# Substitutions in a minibinder against carbon monoxide dehydrogenase subunit G

The target was carbon monoxide dehydrogenase subunit G from Alphaproteobacteria.

Target sequence: MKLTGKISVAAPRDRVFAAVRDAEFFASCVDGVSDMKEIDDRNYTAVLKTRVAYIRFSFDVEVQITRIEEPYLIEAQVTGTPAGIVGRLTSTALTELHEQDGETIIEYTIDSHLTGRLGSIGQPVLKSKAREMEKEFTKRLRAAFDLAPAEGGKA

Starting binder sequence: NPSALFEARIWFVLLRNAYKFLSAREEYLRRSGGEENKEEIKEIKKAKKSFKKAMISAMVEIRELLQ

The predicted pose of the binder on its target:
Amino acid sequence: MKLTGKISVAAPRDRVFAAVRDAEFFASCVDGVSDMKEIDDRNYTAVLKTRVAYIRFSFDVEVQITRIEEPYLIEAQVTGTPAGIVGRLTSTALTELHEQDGETIIEYTIDSHLTGRLGSIGQPVLKSKAREMEKEFTKRLRAAFDLAPAEGGKA
Amino acid sequence: NPSALFEARIWFVLLRNAYKFLSAREEYLRRSGGEENKEEIKEIKKAKKSFKKAMISAMVEIRELLQ
């Protein structure tokens, strides 16, 4: 299953790159993430609790950042293992940042493979969930830059 | 394999419950909104079809494991 998209953020590319490179900040933009642990600067684990079409899942998630070209590109391998059922989700996520008119355009490509029970859910359901997750991620990402404290640090 | 049977039964129950909730959501959307709900209803119908197929596959698996 392949998903592509673009996210515009009203902030300079170096700020957006720093934010999405920060694992805790990135996780805060994904609904349902907890128990994040840094193994090293390119390897992380977490728990993702999420609902797909009224089925509740708890995934043990492993993230390996495989490529970084600051401030332009991050590539990661993501593996999710669901609790209580046989299955696995593996994804390669490529994120590219471009600057346009003082804003940042994030172009992403996510290529995912599902095995076991997860594969029987079907692509239309999984694509609908992925689109829902992208909307929430975009909302939270933009809010971090739109709601920045007053200029000049007076608060 | 008792572990495989237990897991297959749990998966079937999860799919069946999800199917029921999708059906209830579909009915709510049909009653509460006209044109604006058509796209969501279409997506629900696709999900129900996928889950029905998965439930049938799980029932066959369960029957095979009980032999």

All structures and binding changes described here were predicted computationally rather than observed in experiments.

## W11->D/F21->Y/A54->Y

Binder W11 lay against target I55, F57, I85, R117 and I121 and hydrogen-bonded to S120. Binder F21 touched target Y54, and binder A54 touched target S120. The mutant scored far below the starting design and had no reliable pose. Placing a charge against a largely hydrophobic patch was a plausible cause, although the three effects could not be separated.

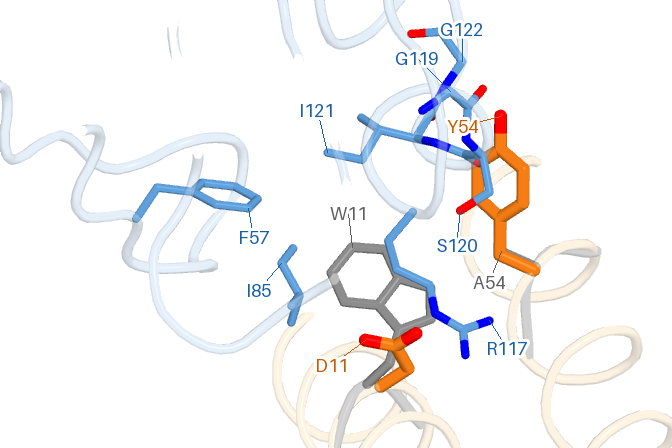
W11->D/A54->Y is overlaid on the earlier pose, with old side chains gray, new ones orange and target residues, including F57, I85 and S120, blue. Throughout, dashed lines are the polar contacts of just the one model drawn; the description keeps to bonds found in a majority of the models.

## A8->I/L22->D/S50->P

Binder A8 grazed target R117, binder L22 rested on target Y54, and binder S50 brushed target S120, I121 and G122. The combination was predicted to be strongly deleterious. No dependable complex emerged, perhaps because proline disrupted the binder's second helix or aspartate suited the tyrosine ring poorly.

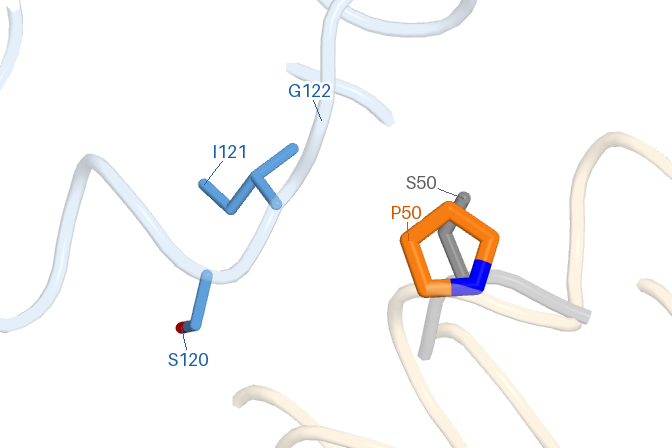
S50->P is shown beside target S120, I121 and G122.

## E61->P

Binder E61, in the second helix, formed a salt bridge with target R117. With proline there, the mutant scored far below the working design and could not be placed with confidence. Proline lacks both the negative charge and the backbone NH used in helical hydrogen bonds, so either loss could have mattered.

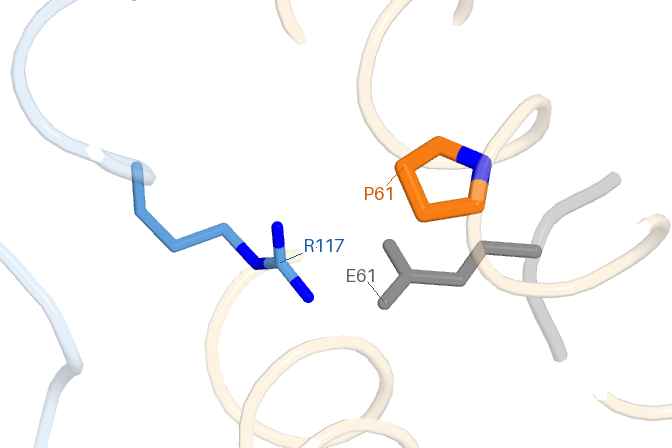
E61->P is shown with target R117.

## W11->Q/F51->V

Binder W11 covered the patch around target F57, while binder F51 met target A53, I55 and I121. Replacing both was predicted to be deleterious. The binder adopted a different pose, with its Q11 against target R117 and its V51 just reaching target S120. Removing two aromatic rings probably left too little hydrophobic surface to hold the earlier arrangement.

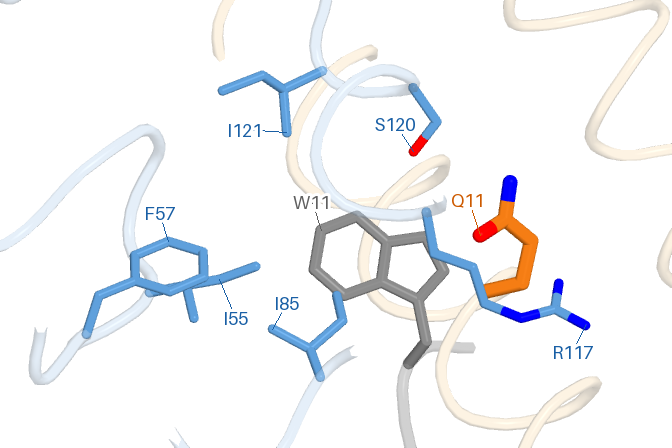
W11->Q appears among target I55, F57, I85, R117, S120 and I121.

## A18->L/L22->F/E61->H

Binder A18 sat against target Y54 and I55, binder L22 touched the same tyrosine, and binder E61 paired with target R117. This mutant scored far below the working design, which was still the starting sequence. Its pose was uncertain. Crowding around target Y54 and loss of the salt bridge were both possible explanations.

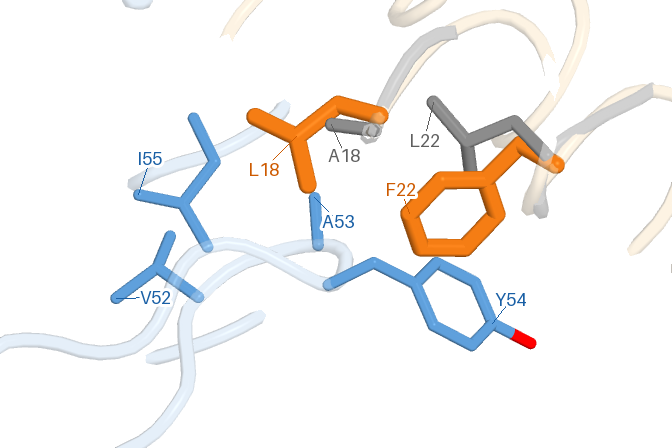
A18->L/L22->F is overlaid on the earlier pose near target V52, A53, Y54 and I55.

## E7->D/I10->N/V60->K

Binder E7 touched target I85 and V86, hydrogen-bonded to the V86 backbone and formed a salt bridge with R117. Binder I10 and V60 had no consistent target contacts. Together the substitutions were predicted to be beneficial, and the mutant became the working design.

Binder D7 kept the interactions with target V86 and R117, binder N10 added a hydrogen bond to the target G84 backbone, and binder K60 found no steady partner. The added bond may have secured the first helix against this target loop, but no single substitution could be credited.

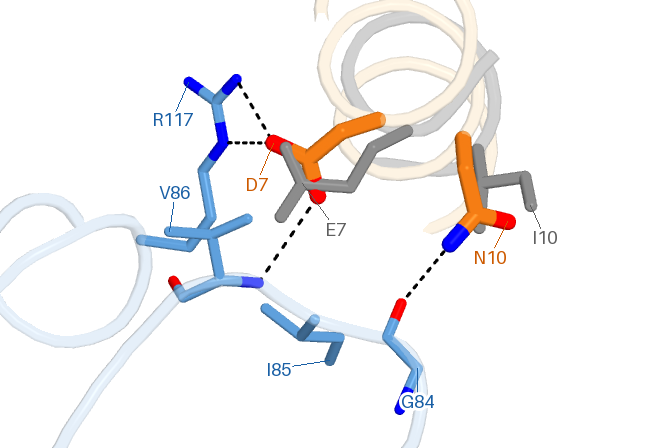
E7->D/I10->N is shown with target G84, I85, V86 and R117.

## N10->I/A18->S

Binder N10 bonded to the target G84 backbone, and binder A18 nestled against target Y54 and I55. The pair of substitutions scored far below the working design. The G84 bond disappeared, while binder S18 bonded to the target Y54 backbone. Target I55 gained contact with binder L14 but lost binder F51. The new interactions apparently did not repay the losses.

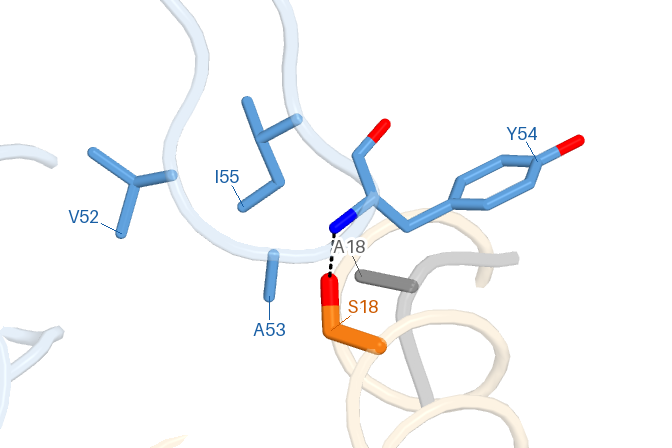
A18->S is drawn beside target V52, A53, Y54 and I55.

## F21->Q

Binder F21, in the first helix, leaned on the target loop residue Y54. Glutamine scored above the working design and was carried forward. It contacted the same tyrosine, so the contacts did not explain the gain. A flexible, polar side chain may have suited a partly exposed site better.

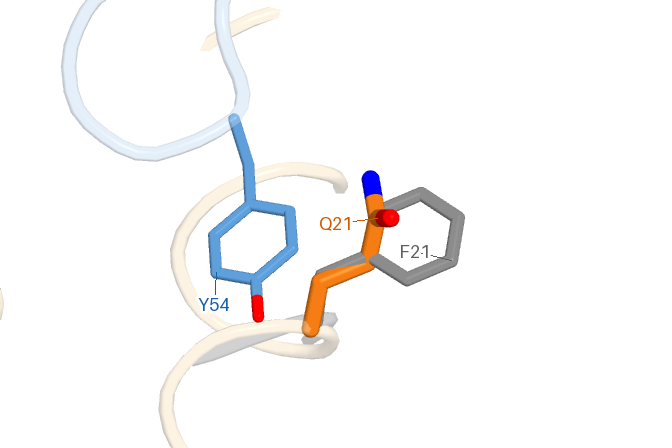
F21->Q is shown with target Y54.

## R25->Y

Binder R25 made only glancing contact with target Y54. The substitution was predicted to be deleterious. Binder Y25 touched that residue just as lightly, and a hydrogen bond from binder E43 to target S128 was lost. The ring seemed to add nothing to offset the missing charge or that bond.

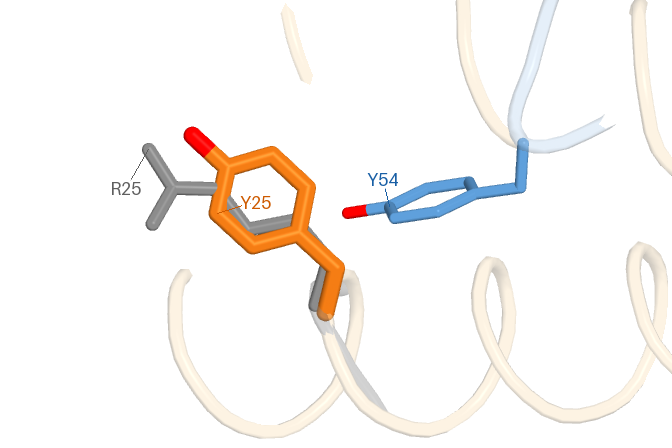
R25->Y appears next to target Y54.

## A18->I/F51->L

Binder A18 and F51 both met target I55, and also touched target Y54 and A53, respectively. The mutant scored far below the working design, with no trustworthy pose. Both replacements were hydrophobic, suggesting a problem of shape: branched isoleucine may have been too bulky, or leucine a poor stand-in for a flat ring.

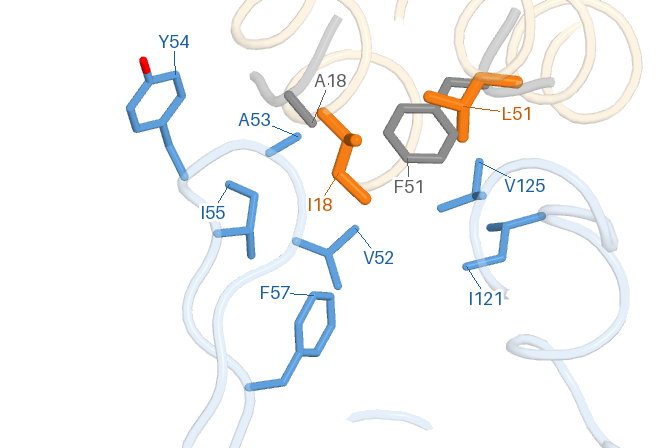
A18->I/F51->L is shown with target residues including A53, Y54, I55 and I121.

## Q21->V

Binder Q21 lay alongside target Y54. Valine was predicted to be strongly deleterious. It still touched the tyrosine, although the bond from binder E43 to target S128 disappeared. The local contact did not explain so large a drop, but valine's short, branched side chain may have fitted the helix less well than glutamine or phenylalanine.

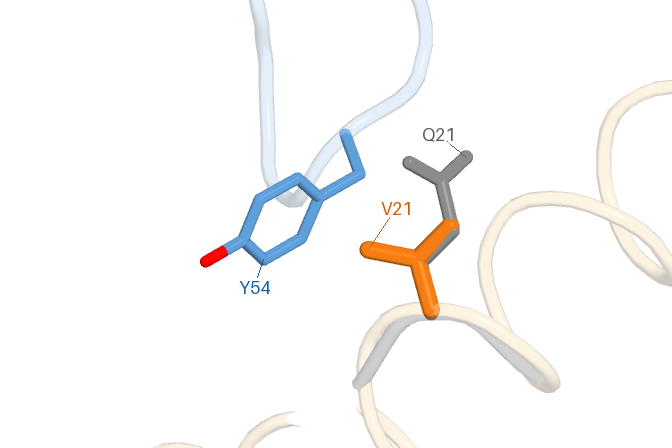
Q21->V is drawn with target Y54.

## F51->H/A54->Q

In the second helix, binder F51 contacted target A53, I55 and I121, while binder A54 only skimmed target S120. The mutant scored above the working design and replaced it.

Binder H51 stayed against target I55 and hydrogen-bonded to the A53 backbone, binder Q54 bonded to target S120, and binder N10 settled against target G84. Binder W11 lost its bond to target S120 and its contact with I121, and binder E43 lost its bond to target S128. The new polar interactions probably outweighed these losses, though neither substitution was tested alone.

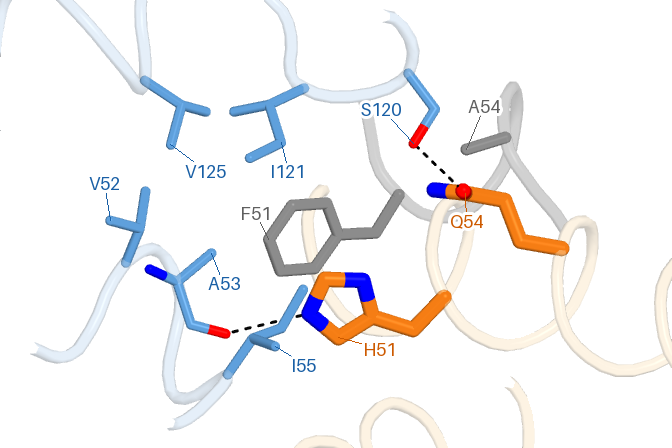
F51->H/A54->Q appears with target residues including A53, I55, S120 and I121.

## W11->Q/A18->Y

Binder W11 rested on target I55, F57, I85 and R117, and binder A18 adjoined target Y54 and I55. Changing both was predicted to be strongly deleterious, and the pose became unreliable. Glutamine may have left the hydrophobic patch poorly covered, while tyrosine may have overfilled the alanine's space.

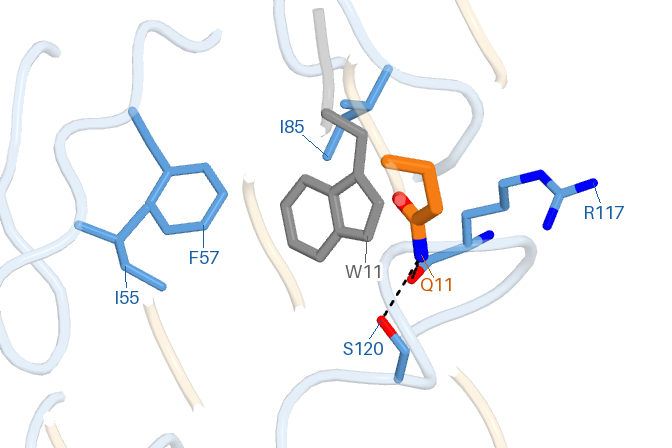
W11->Q is shown among target I55, F57, I85, R117 and S120.

## W11->E/L22->Y/H51->F

Binder W11 occupied the same patch, binder L22 met target Y54, and binder H51 engaged target I55 and the A53 backbone. The mutant scored far below the working design. No convincing arrangement was found. Earlier designs had accommodated binder F51, so the charge at position 11 or the bulk at 22 seemed likelier causes.

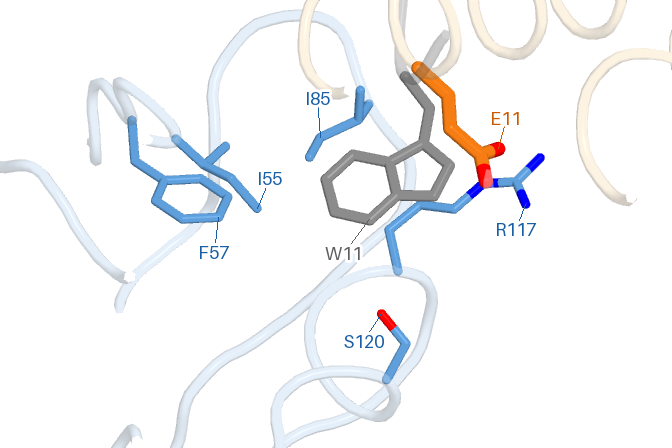
W11->E is overlaid on the earlier pose near target I55, F57, I85, R117 and S120.

## L14->E

Binder L14, in the first helix, made hydrophobic contact with target I85. Glutamate was predicted to be strongly deleterious. It lay against target R56 instead and formed a salt bridge with it. That pairing probably could not offset losing the nonpolar contact and partly burying a charge.

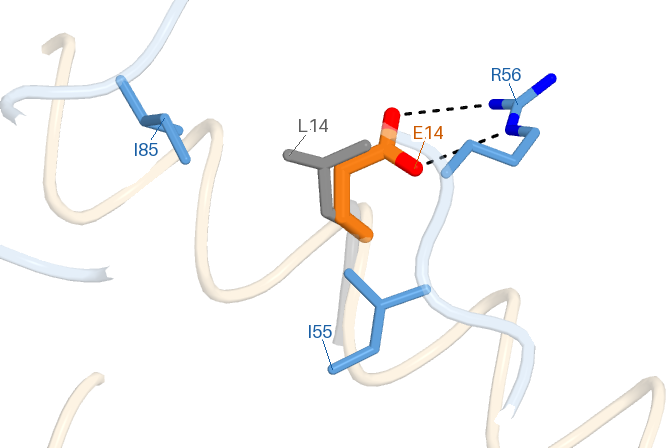
L14->E is drawn with target I55, R56 and I85.

## N10->I

Binder N10 touched target G84 and hydrogen-bonded to its backbone. Restoring isoleucine alone scored below the working design. The pose shifted, with binder I10 on target I85 and binder V13 and L14 on target I55. Binder W11 regained its bond to target S120 but left I55 and F57, and binder D7 no longer nestled against target V86. The asparagine's hydrogen bond therefore likely helped keep the first helix in register.

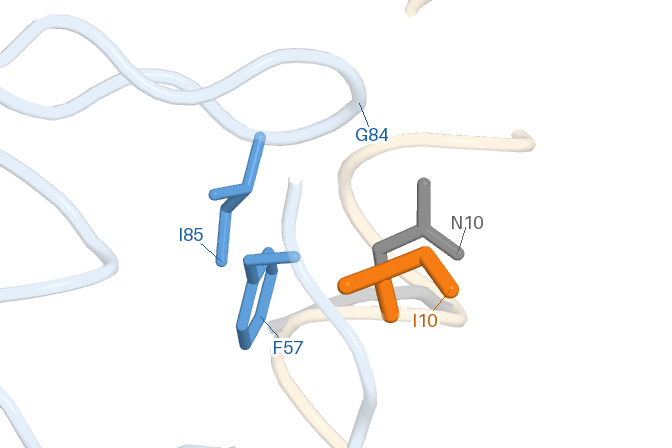
N10->I is shown near target F57, G84 and I85, with the old binder overlaid on the new pose.

## The final design and what the predictions favored

The best design carried E7->D/I10->N/F21->Q/F51->H/A54->Q/V60->K. It scored far above the starting design, and its interface was predicted with confidence.

Final binder sequence: NPSALFDARNWFVLLRNAYKQLSAREEYLRRSGGEENKEEIKEIKKAKKSHKKQMISAMKEIRELLQ

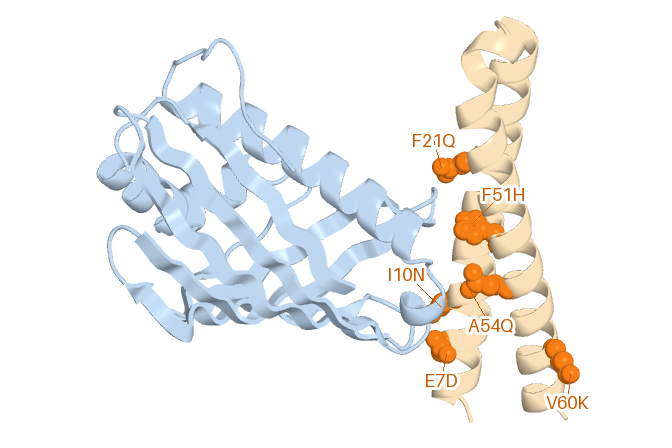
The whole final complex shows the target in pale blue, the binder in pale orange and side chains that differ from the start as orange spheres.

The predictions favored a hydrophobic center, with binder W11 on target I55, F57, I85 and R117, binder L14 on target I85, and a small binder A18 against target Y54 and I55. Binder Q21, L22 and R25 also met target Y54, with glutamine preferred to phenylalanine or valine at 21.

Around this center, they favored polar groups that reached the target's loop backbones: binder D7, N10 and H51 bonded to target V86, G84 and A53, respectively. Binder Q54 bonded to target S120, and the acidic binder residues D7 and E61 paired with target R117.

In the binder, single substitutions argued against isoleucine at 10, glutamate at 14, valine at 21, tyrosine at 25 and proline at 61. Polar replacements for W11, anything larger than alanine at 18 and changes to L22 also looked worth avoiding, although they were tested only in combinations.